The target was a Rieske (2Fe-2S) protein.

Target sequence: MGQWIEACGTDEISEGAMRSITLEGKEILLARASDRFYAAENRCPHMGARLSEGALAGTVVTCPRHGSRFALTDGKVIEWAKLPPIISKVSKMIRRPRGLLTFPVKVENGRISVEI

Starting antibody Fv, with VH and VL each numbered sequentially: VH: DVQLQESGPSLVKPSQTLSLTCSVTGDLSSLEYLSWIRKFPGNRLEYMGYVSLDGGAFYNPSLKSRISITRDTSKNQYYLDLNSVTTEDTATYYCANSLLDYWGQGTLVTVSA VL: DIVLTQSPATLSVTPGNSVSLSCRASQSVSHYLHWYQQKSHESPRLLIKYTGIRDSGIPSRFRGRGRGTRFRLSINSVETEDFGMYFCQQSYSDVATFGGGTKLEIK

The two are predicted to dock like this:
Amino acid sequence: MGQWIEACGTDEISEGAMRSITLEGKEILLARASDRFYAAENRCPHMGARLSEGALAGTVVTCPRHGSRFALTDGKVIEWAKLPPIISKVSKMIRRPRGLLTFPVKVENGRISVEI
Amino acid sequence: DVQLQESGPSLVKPSQTLSLTCSVTGDLSSLEYLSWIRKFPGNRLEYMGYVSLDGGAFYNPSLKSRISITRDTSKNQYYLDLNSVTTEDTATYYCANSLLDYWGQGTLVTVSA
Amino acid sequence: DIVLTQSPATLSVTPGNSVSLSCRASQSVSHYLHWYQQKSHESPRLLIKYTGIRDSGIPSRFRGRGRGTRFRLSINSVETEDFGMYFCQQSYSDVATFGGGTKLEIK
């Protein structure tokens, strides 16, 4: 049902690298791992930090703010933010774990497109 | 971003209470909870505890009977009280943001008779 | 408490050479291992968070790696401004702890 939007060229993302790109007003994380490309929402489900500013190890992204980790292959939570033991249950930092929204990617003629 | 500054006495006598203030200015939206850390002579660092913005606190068990960390929301100030000090409490005291990415300049407190 | 053991205690290096500093945890801290630099009369400065993420403004010659119980901080082509103390810190357990430090000094 979505539409395919051209994002960038394959040569704009090195192996093991990530970048942020805005497509139709949506902030998208693009990553290259093992010569495959992955796309996901760029804002961490926990508190909205930019995942593109974190780290990529294989297909697992680490959020730079509280250290949540997500698989880019399917968006599953590998590790949710670890909070200090006495933070109030009504704190804005306490949130139910939520996976990362991912998007289909295709490559045609050296160009990466994402289905939004 | 957020700026942090410690203030308080530089000399405290044994058995007294060490009381310090951390004043916070700048973008308060980046402050999640406020931590206190101290550095002893010889470069040993000790995490003392924190207070969250909603008033919950955590204390290092090694200090739990002597330490209190509190806040005054109207002044954007955070307080460290350490009771019954000895010369072993001589250290440079720092306040820091929850991620320890913003630190105050530190204040040296000497405990001496 | 989780004990962080840093080695070596002192590391002498000629500017331009590369070094690697070690931090070993007494039990797994997952990826919750951070690195700080502290120069004389200054506050600690966050360098690396969550094992390998450089903090804003940190030069790319600083790199962190590791997982679990074994972590390293690498400094490629050490500059004169890099001399000072380096500490690792874990945020995995309820009580954060620091390593004993490595002093990086000019050879």

All structures and outcomes described here were predicted computationally, and none was measured.

## Step 1: VL Y50A/Y92A

The swaps VL Y50A/Y92A produced a large predicted loss. In the starting design, VL Y50 in CDR-L2 lay against target residues P64 to G67 and hydrogen-bonded to the R65 backbone, while VL Y92 in CDR-L3 rested on target K82 and bonded to it through its own backbone. The double alanine variant could not be placed reliably on the target. Removing two aromatic rings probably cost too much contact surface, although their shares could not be separated. The starting design remained the parent sequence.

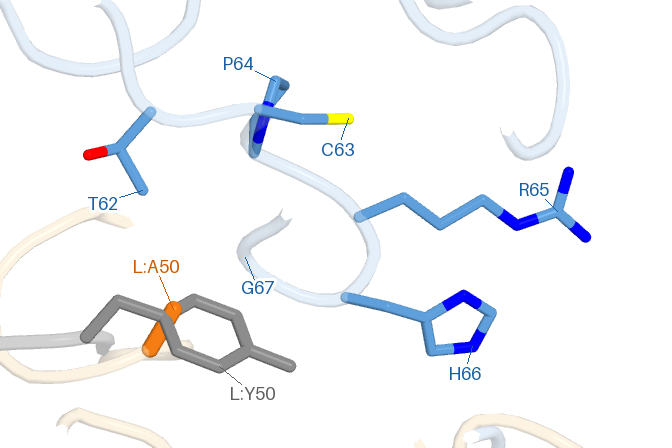
VL Y50A is shown beside target residues T62 to G67, with the old side chain in gray, the new one in orange and the target in blue. Each close-up shows one of several predicted models, with close polar atoms joined by dashes; the description keeps to bonds found in a majority of the models.

## Step 2: VH S52D and VL Y32R

Combining VH S52D with VL Y32R was predicted to be beneficial. VH S52 in CDR-H2 had made no consistent contact, whereas aspartate hydrogen-bonded to the backbone of target S88. In CDR-L1, VL Y32 had hydrogen-bonded to target E79 and lain against E79 and K82. Arginine formed a salt bridge with E79 and reached the backbones of H66 and W80, as suits a long, positive side chain with several hydrogen-bond donors. These additions apparently outweighed the loss of VL Y92 packing on K82. Both swaps entered the parent sequence.

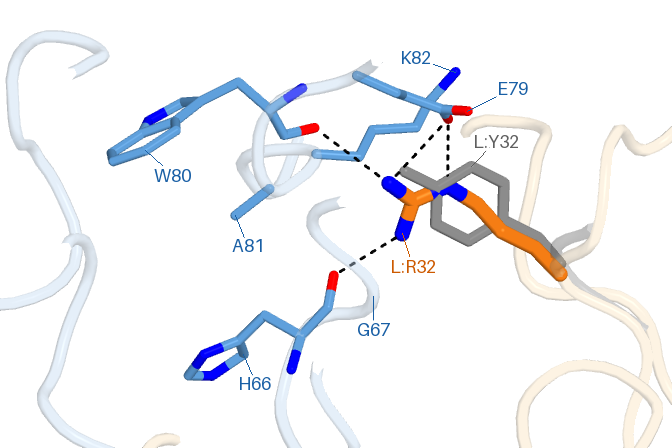
VL Y32R is shown with target H66, G67 and E79 to K82.

## Step 3: VH Y33F/L99I and VL R32N

The variant carrying VH Y33F/L99I and VL R32N was inferior by the score. Both VH swaps preserved their contacts, F33 with target P84 and M93, and I99 with target R65. The shorter, uncharged VL N32, however, gave up the E79 salt bridge and both backbone bonds and merely grazed K82. This was the likeliest cause, though VH D52 also lost its bond to S88. New backbone hydrogen bonds elsewhere did not compensate, and the swaps were discarded.

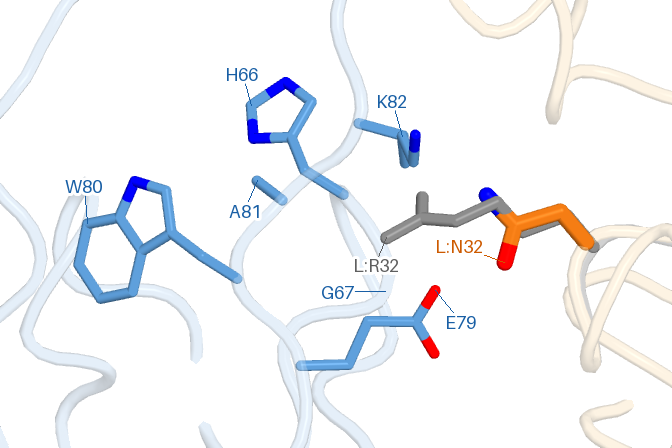
VL R32N is shown with target H66, G67 and E79 to K82.

## Step 4: VH F58L and VL H31Y

With VH F58L and VL H31Y, the antibody was predicted to bind worse. VH F58 in CDR-H2 had covered target P85 and I86, but the smaller leucine reached only P85, and VH Y50 also lost contact with that proline. VL Y31 in CDR-L1 stayed against target R69 without the histidine's hydrogen bond to the G67 backbone. Either swap could have been responsible, and the parent sequence was retained.

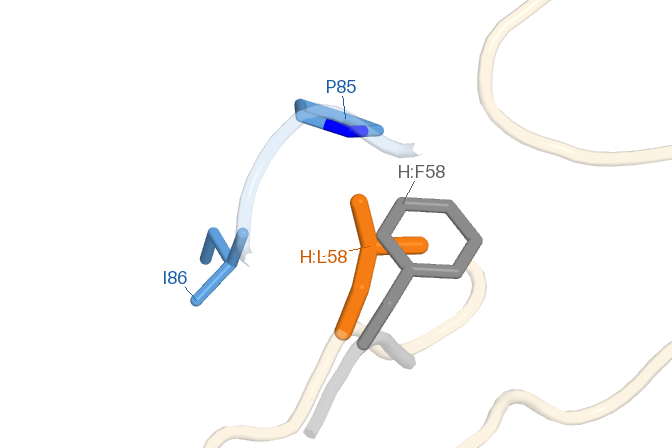
VH F58L is shown next to target P85 and I86.

## Step 5: VH F58L/L99D

The pair VH F58L/L99D was predicted to be roughly neutral. This time VH L58 contacted both P85 and I86. In CDR-H3, VH L99 had leaned on target R65, yet aspartate only brushed R65 and H66 and formed no salt bridge despite its complementary charge. VH E32 lost its interactions with both residues and gained a hydrogen bond to target S91, while VH Y33 and D52 picked up I87. Gains and losses seemed to cancel, and neither swap was kept.

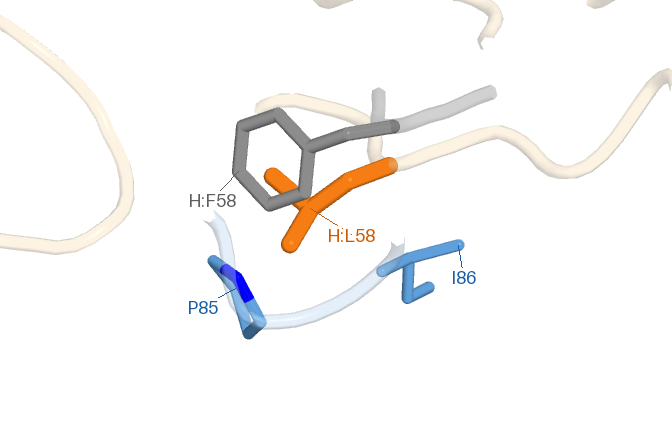
The leucine of VH F58L is drawn with target P85 and I86.

## Step 6: VH Y33R and VL R32K/Y92L

A large predicted loss followed VH Y33R and VL R32K/Y92L. No dependable bound structure emerged, so only the former contacts offered clues. VH Y33 in CDR-H1 had sat on the nonpolar target residues P84 and M93, an unpromising site for a charge. Lysine at VL 32 kept the positive charge but had fewer donors for the network around E79, and leucine removed the ring at VL 92, beside K82. The parent sequence was unchanged.

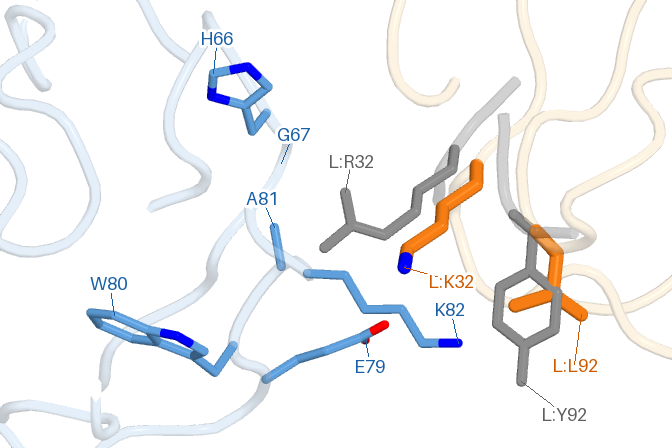
VL R32K/Y92L is shown with target H66, G67 and E79 to K82.

## Step 7: VL S30A/Y50F

The swaps VL S30A/Y50F were predicted to be deleterious. Each removed a hydroxyl group. VL A30 in CDR-L1 could not reproduce the serine's hydrogen bond to target E79, and VL F50 still covered P64 to G67 but lacked the bond to the R65 backbone. Because the ring's packing survived, the result suggested that at least one of these hydrogen bonds mattered. Both hydroxyls were retained.

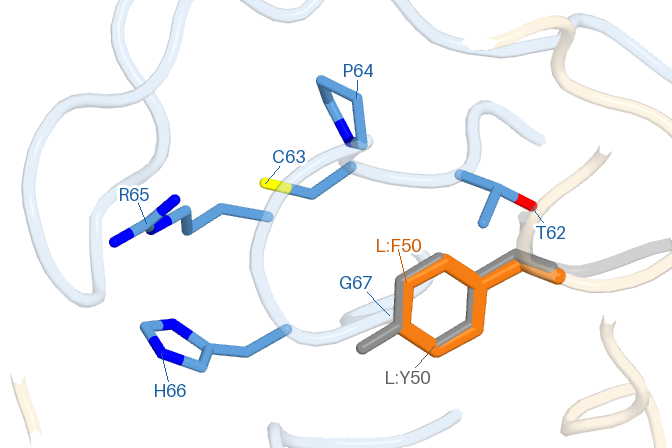
VL Y50F is shown against target T62 to G67.

## Step 8: VL S30H/I53N/Y92W

The triple variant VL S30H/I53N/Y92W was far inferior by the score. Histidine at VL 30 lost the hydrogen bond to target E79. VL I53 in CDR-L2 had spanned target G54, A55, T62 and P64, whereas the polar asparagine met only the first two, probably a poorer fit to this largely nonpolar patch. VL W92 kept the backbone bond to K82 and added packing there, so the contacts pointed more to the other two swaps. None was adopted.

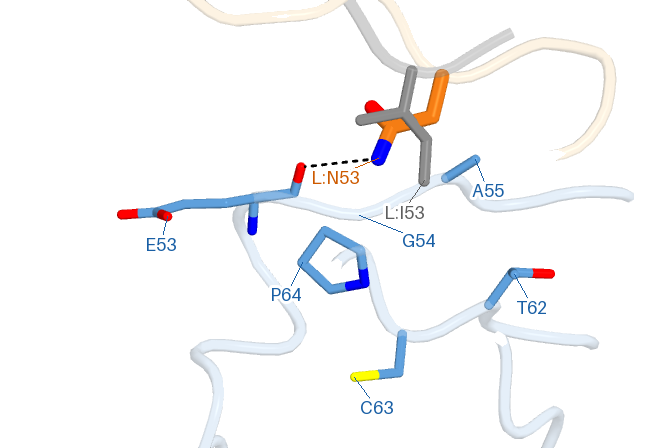
VL I53N is shown with target E53 to A55 and T62 to P64.

## Step 9: VH G56L/L99R and VL H31Y

Introducing VH G56L/L99R with VL H31Y gave a predicted gain. VH G56 in CDR-H2 had lacked any stable contact, and leucine supplied a hydrophobic side chain against target I86, I87 and S88. VH D52 gained contact with I87, and VL Y50 bonded to the H66 backbone. VH R99 still lay on target R65, though it brought two positive charges together, and VL Y31 again kept R69 while losing the G67 bond. The leucine was thus the most plausible contributor, without being tested alone. All three swaps passed into the parent sequence.

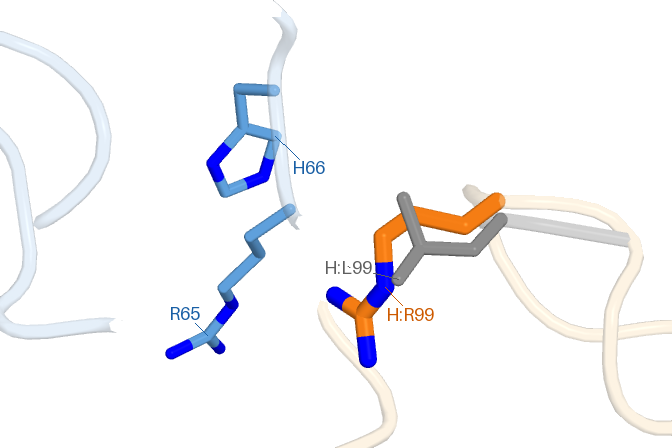
VH L99R is shown near target R65 and H66.

## Step 10: VH Y50K and VL I53W

The combination of VH Y50K and VL I53W was predicted to bind much worse, and its position on the target was uncertain. VH Y50 in CDR-H2 had covered target P84 to I86 and bonded to the I86 backbone, so lysine may have placed a charge on a hydrophobic surface. Tryptophan may have been too bulky for the site that VL I53 occupied between A55 and P64. Both swaps were dropped.

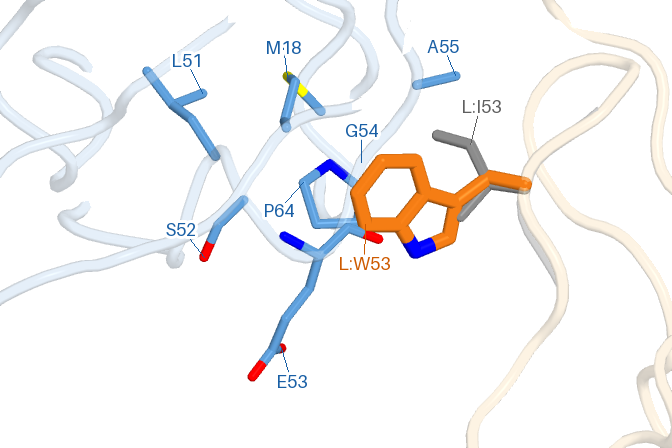
VL I53W is overlaid on the parent's pose, near target M18, L51 to A55 and P64.

## Step 11: VH D52N and VL Y92H

Pairing VH D52N with VL Y92H was predicted to be strongly deleterious. VH N52 touched target S88 but lost the aspartate's bond to its backbone and the contact with I87, perhaps because a neutral amide is a weaker acceptor than a carboxylate. VL H92 lost the backbone bond to K82. Further away, VH E32 gave up its salt bridge with R65 and VH Y33 left M93, suggesting a wider shift that new contacts with K89 and H66 did not offset. The parent sequence stood.

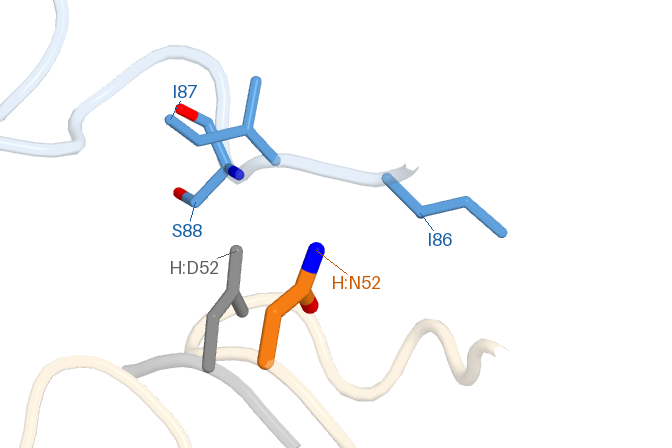
VH D52N is shown beside target I86 to S88.

## Step 12: VH F58L and VL S93N

The design with VH F58L and VL S93N was inferior by the score. VL 93 in CDR-L3 scarcely reached target K82 as either residue. VH L58 kept P85 and I86, but VH Y50 lost P85 and VH L56 lost I86. The phenylalanine may have supported its neighbours, although the neutral result of step 5 left this in doubt. Neither swap was carried forward.

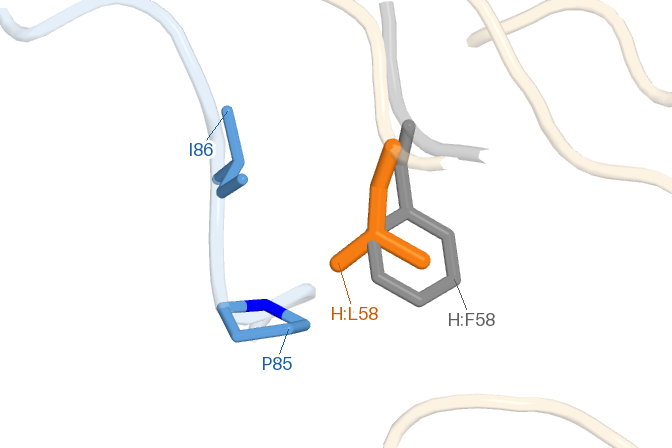
VH F58L is drawn alongside target P85 and I86.

## Step 13: VH S29F/Y33P

The CDR-H1 swaps VH S29F/Y33P led to a predicted loss. VH 29 remained peripheral, skimming target K92 instead of R65. Proline at VH 33 gave up the tyrosine's packing on P84 and M93 for slight contact with P84 and I87. The adjacent VH E32 also lost its hold on R65 and H66, possibly because proline altered the loop's backbone. The parent sequence was kept.

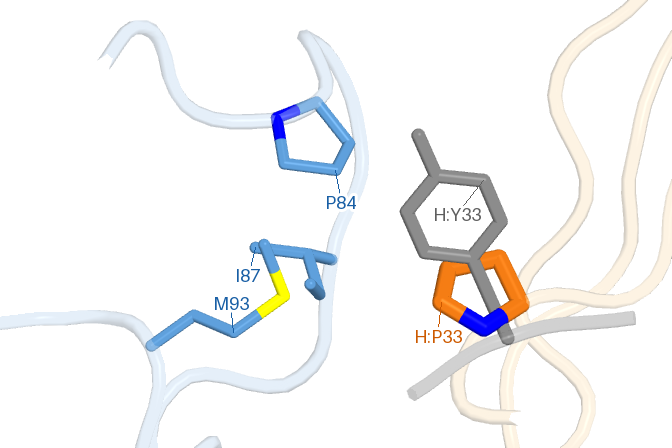
VH Y33P is shown with target P84, I87 and M93.

## Step 14: VH Y50M and VL G52L

The variant with VH Y50M and VL G52L was superior by the score. VH M50 retained only P84 from the tyrosine's contacts with target P84 to I86, and the hydrogen bond to I86 disappeared. In CDR-L2, leucine replaced a glycine that had no regular partner and settled against target A55, extending the hydrophobic contact beside VL I53. Meanwhile, VL Y50 lost its packing and bond with R65. The new leucine may have helped, but with so much lost, the contacts did not fully explain the result. Both swaps joined the parent sequence.

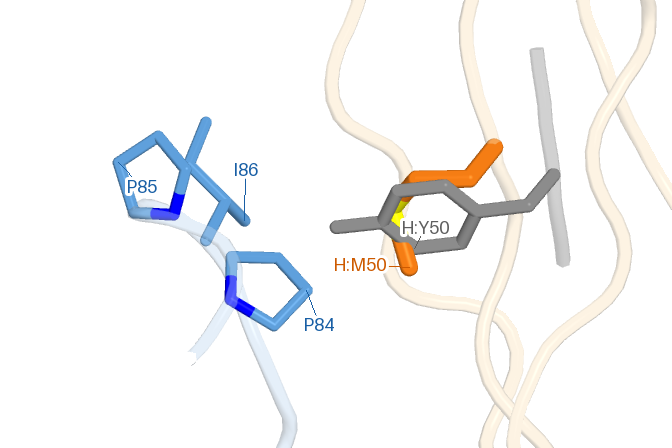
VH Y50M is shown next to target P84 to I86.

## Step 15: VL K49R/Y50I/S91N

The swaps VL K49R/Y50I/S91N were predicted to bind far worse, and no trustworthy complex was obtained. The framework residue VL K49 had rested on target P64, and VL S91 had hardly met K82. VL Y50 had covered T62, H66 and G67 and bonded to the H66 backbone. Isoleucine offered neither ring nor hydroxyl, making it the leading suspect in light of steps 1 and 7. The swaps were rejected.

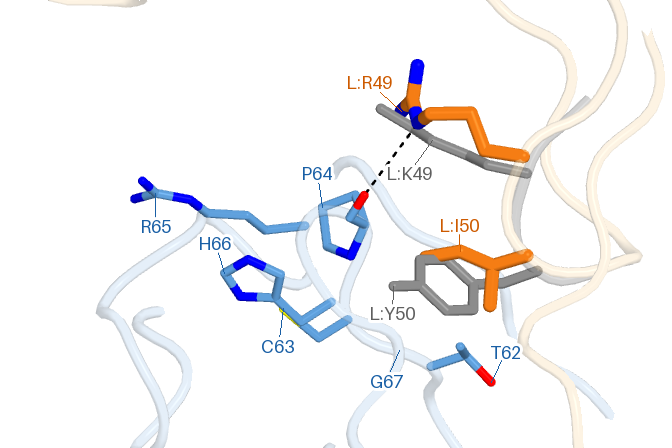
VL K49R/Y50I is shown with target T62 to G67.

## The resulting design and the target's preferences

The best design came from step 14 and carried VH Y50M/S52D/G56L/L99R and VL H31Y/Y32R/G52L. It was predicted to bind far better than the starting antibody, and its interface was modelled with confidence.

Final sequence: VH: DVQLQESGPSLVKPSQTLSLTCSVTGDLSSLEYLSWIRKFPGNRLEYMGMVDLDGLAFYNPSLKSRISITRDTSKNQYYLDLNSVTTEDTATYYCANSRLDYWGQGTLVTVSA VL: DIVLTQSPATLSVTPGNSVSLSCRASQSVSYRLHWYQQKSHESPRLLIKYTLIRDSGIPSRFRGRGRGTRFRLSINSVETEDFGMYFCQQSYSDVATFGGGTKLEIK

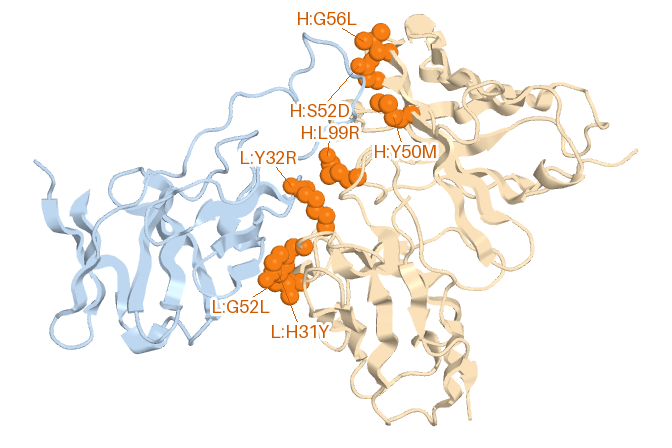
The final complex is shown with the target in pale blue, the antibody in pale orange and the side chains that differ from the start as orange spheres.

Since swaps were always combined, preferences at single positions remained inferences. Around target E79 and the H66, G67 and W80 backbones, the predictions favored hydrogen-bond donors: arginine at VL 32, serine at VL 30 and tyrosine at VL 50. They also favored acidic side chains at VH 32, facing R65 and H66, and VH 52, facing the S88 backbone. In the final model, VH D54 additionally bonded to S88, and VL D94 paired with K82.

Two largely nonpolar target surfaces completed the interface. The stretch from P84 to I87, together with M93, suited VH Y33, M50, L56 and F58, and the patch around A55 and P64 suited the aliphatic VL L52 and I53. Two of the three predicted gains included a leucine replacing glycine beside one of these surfaces. VH 99 and VL 31 showed no clear preference.

The predictions argued against positive charges at VH 33 or 50, proline at VH 33, a polar or very bulky residue at VL 53, and replacing VL R32 or Y50. They also favored keeping VL Y92, since every variant lacking it suffered a large predicted loss, even though it made no notable target contact in the final model.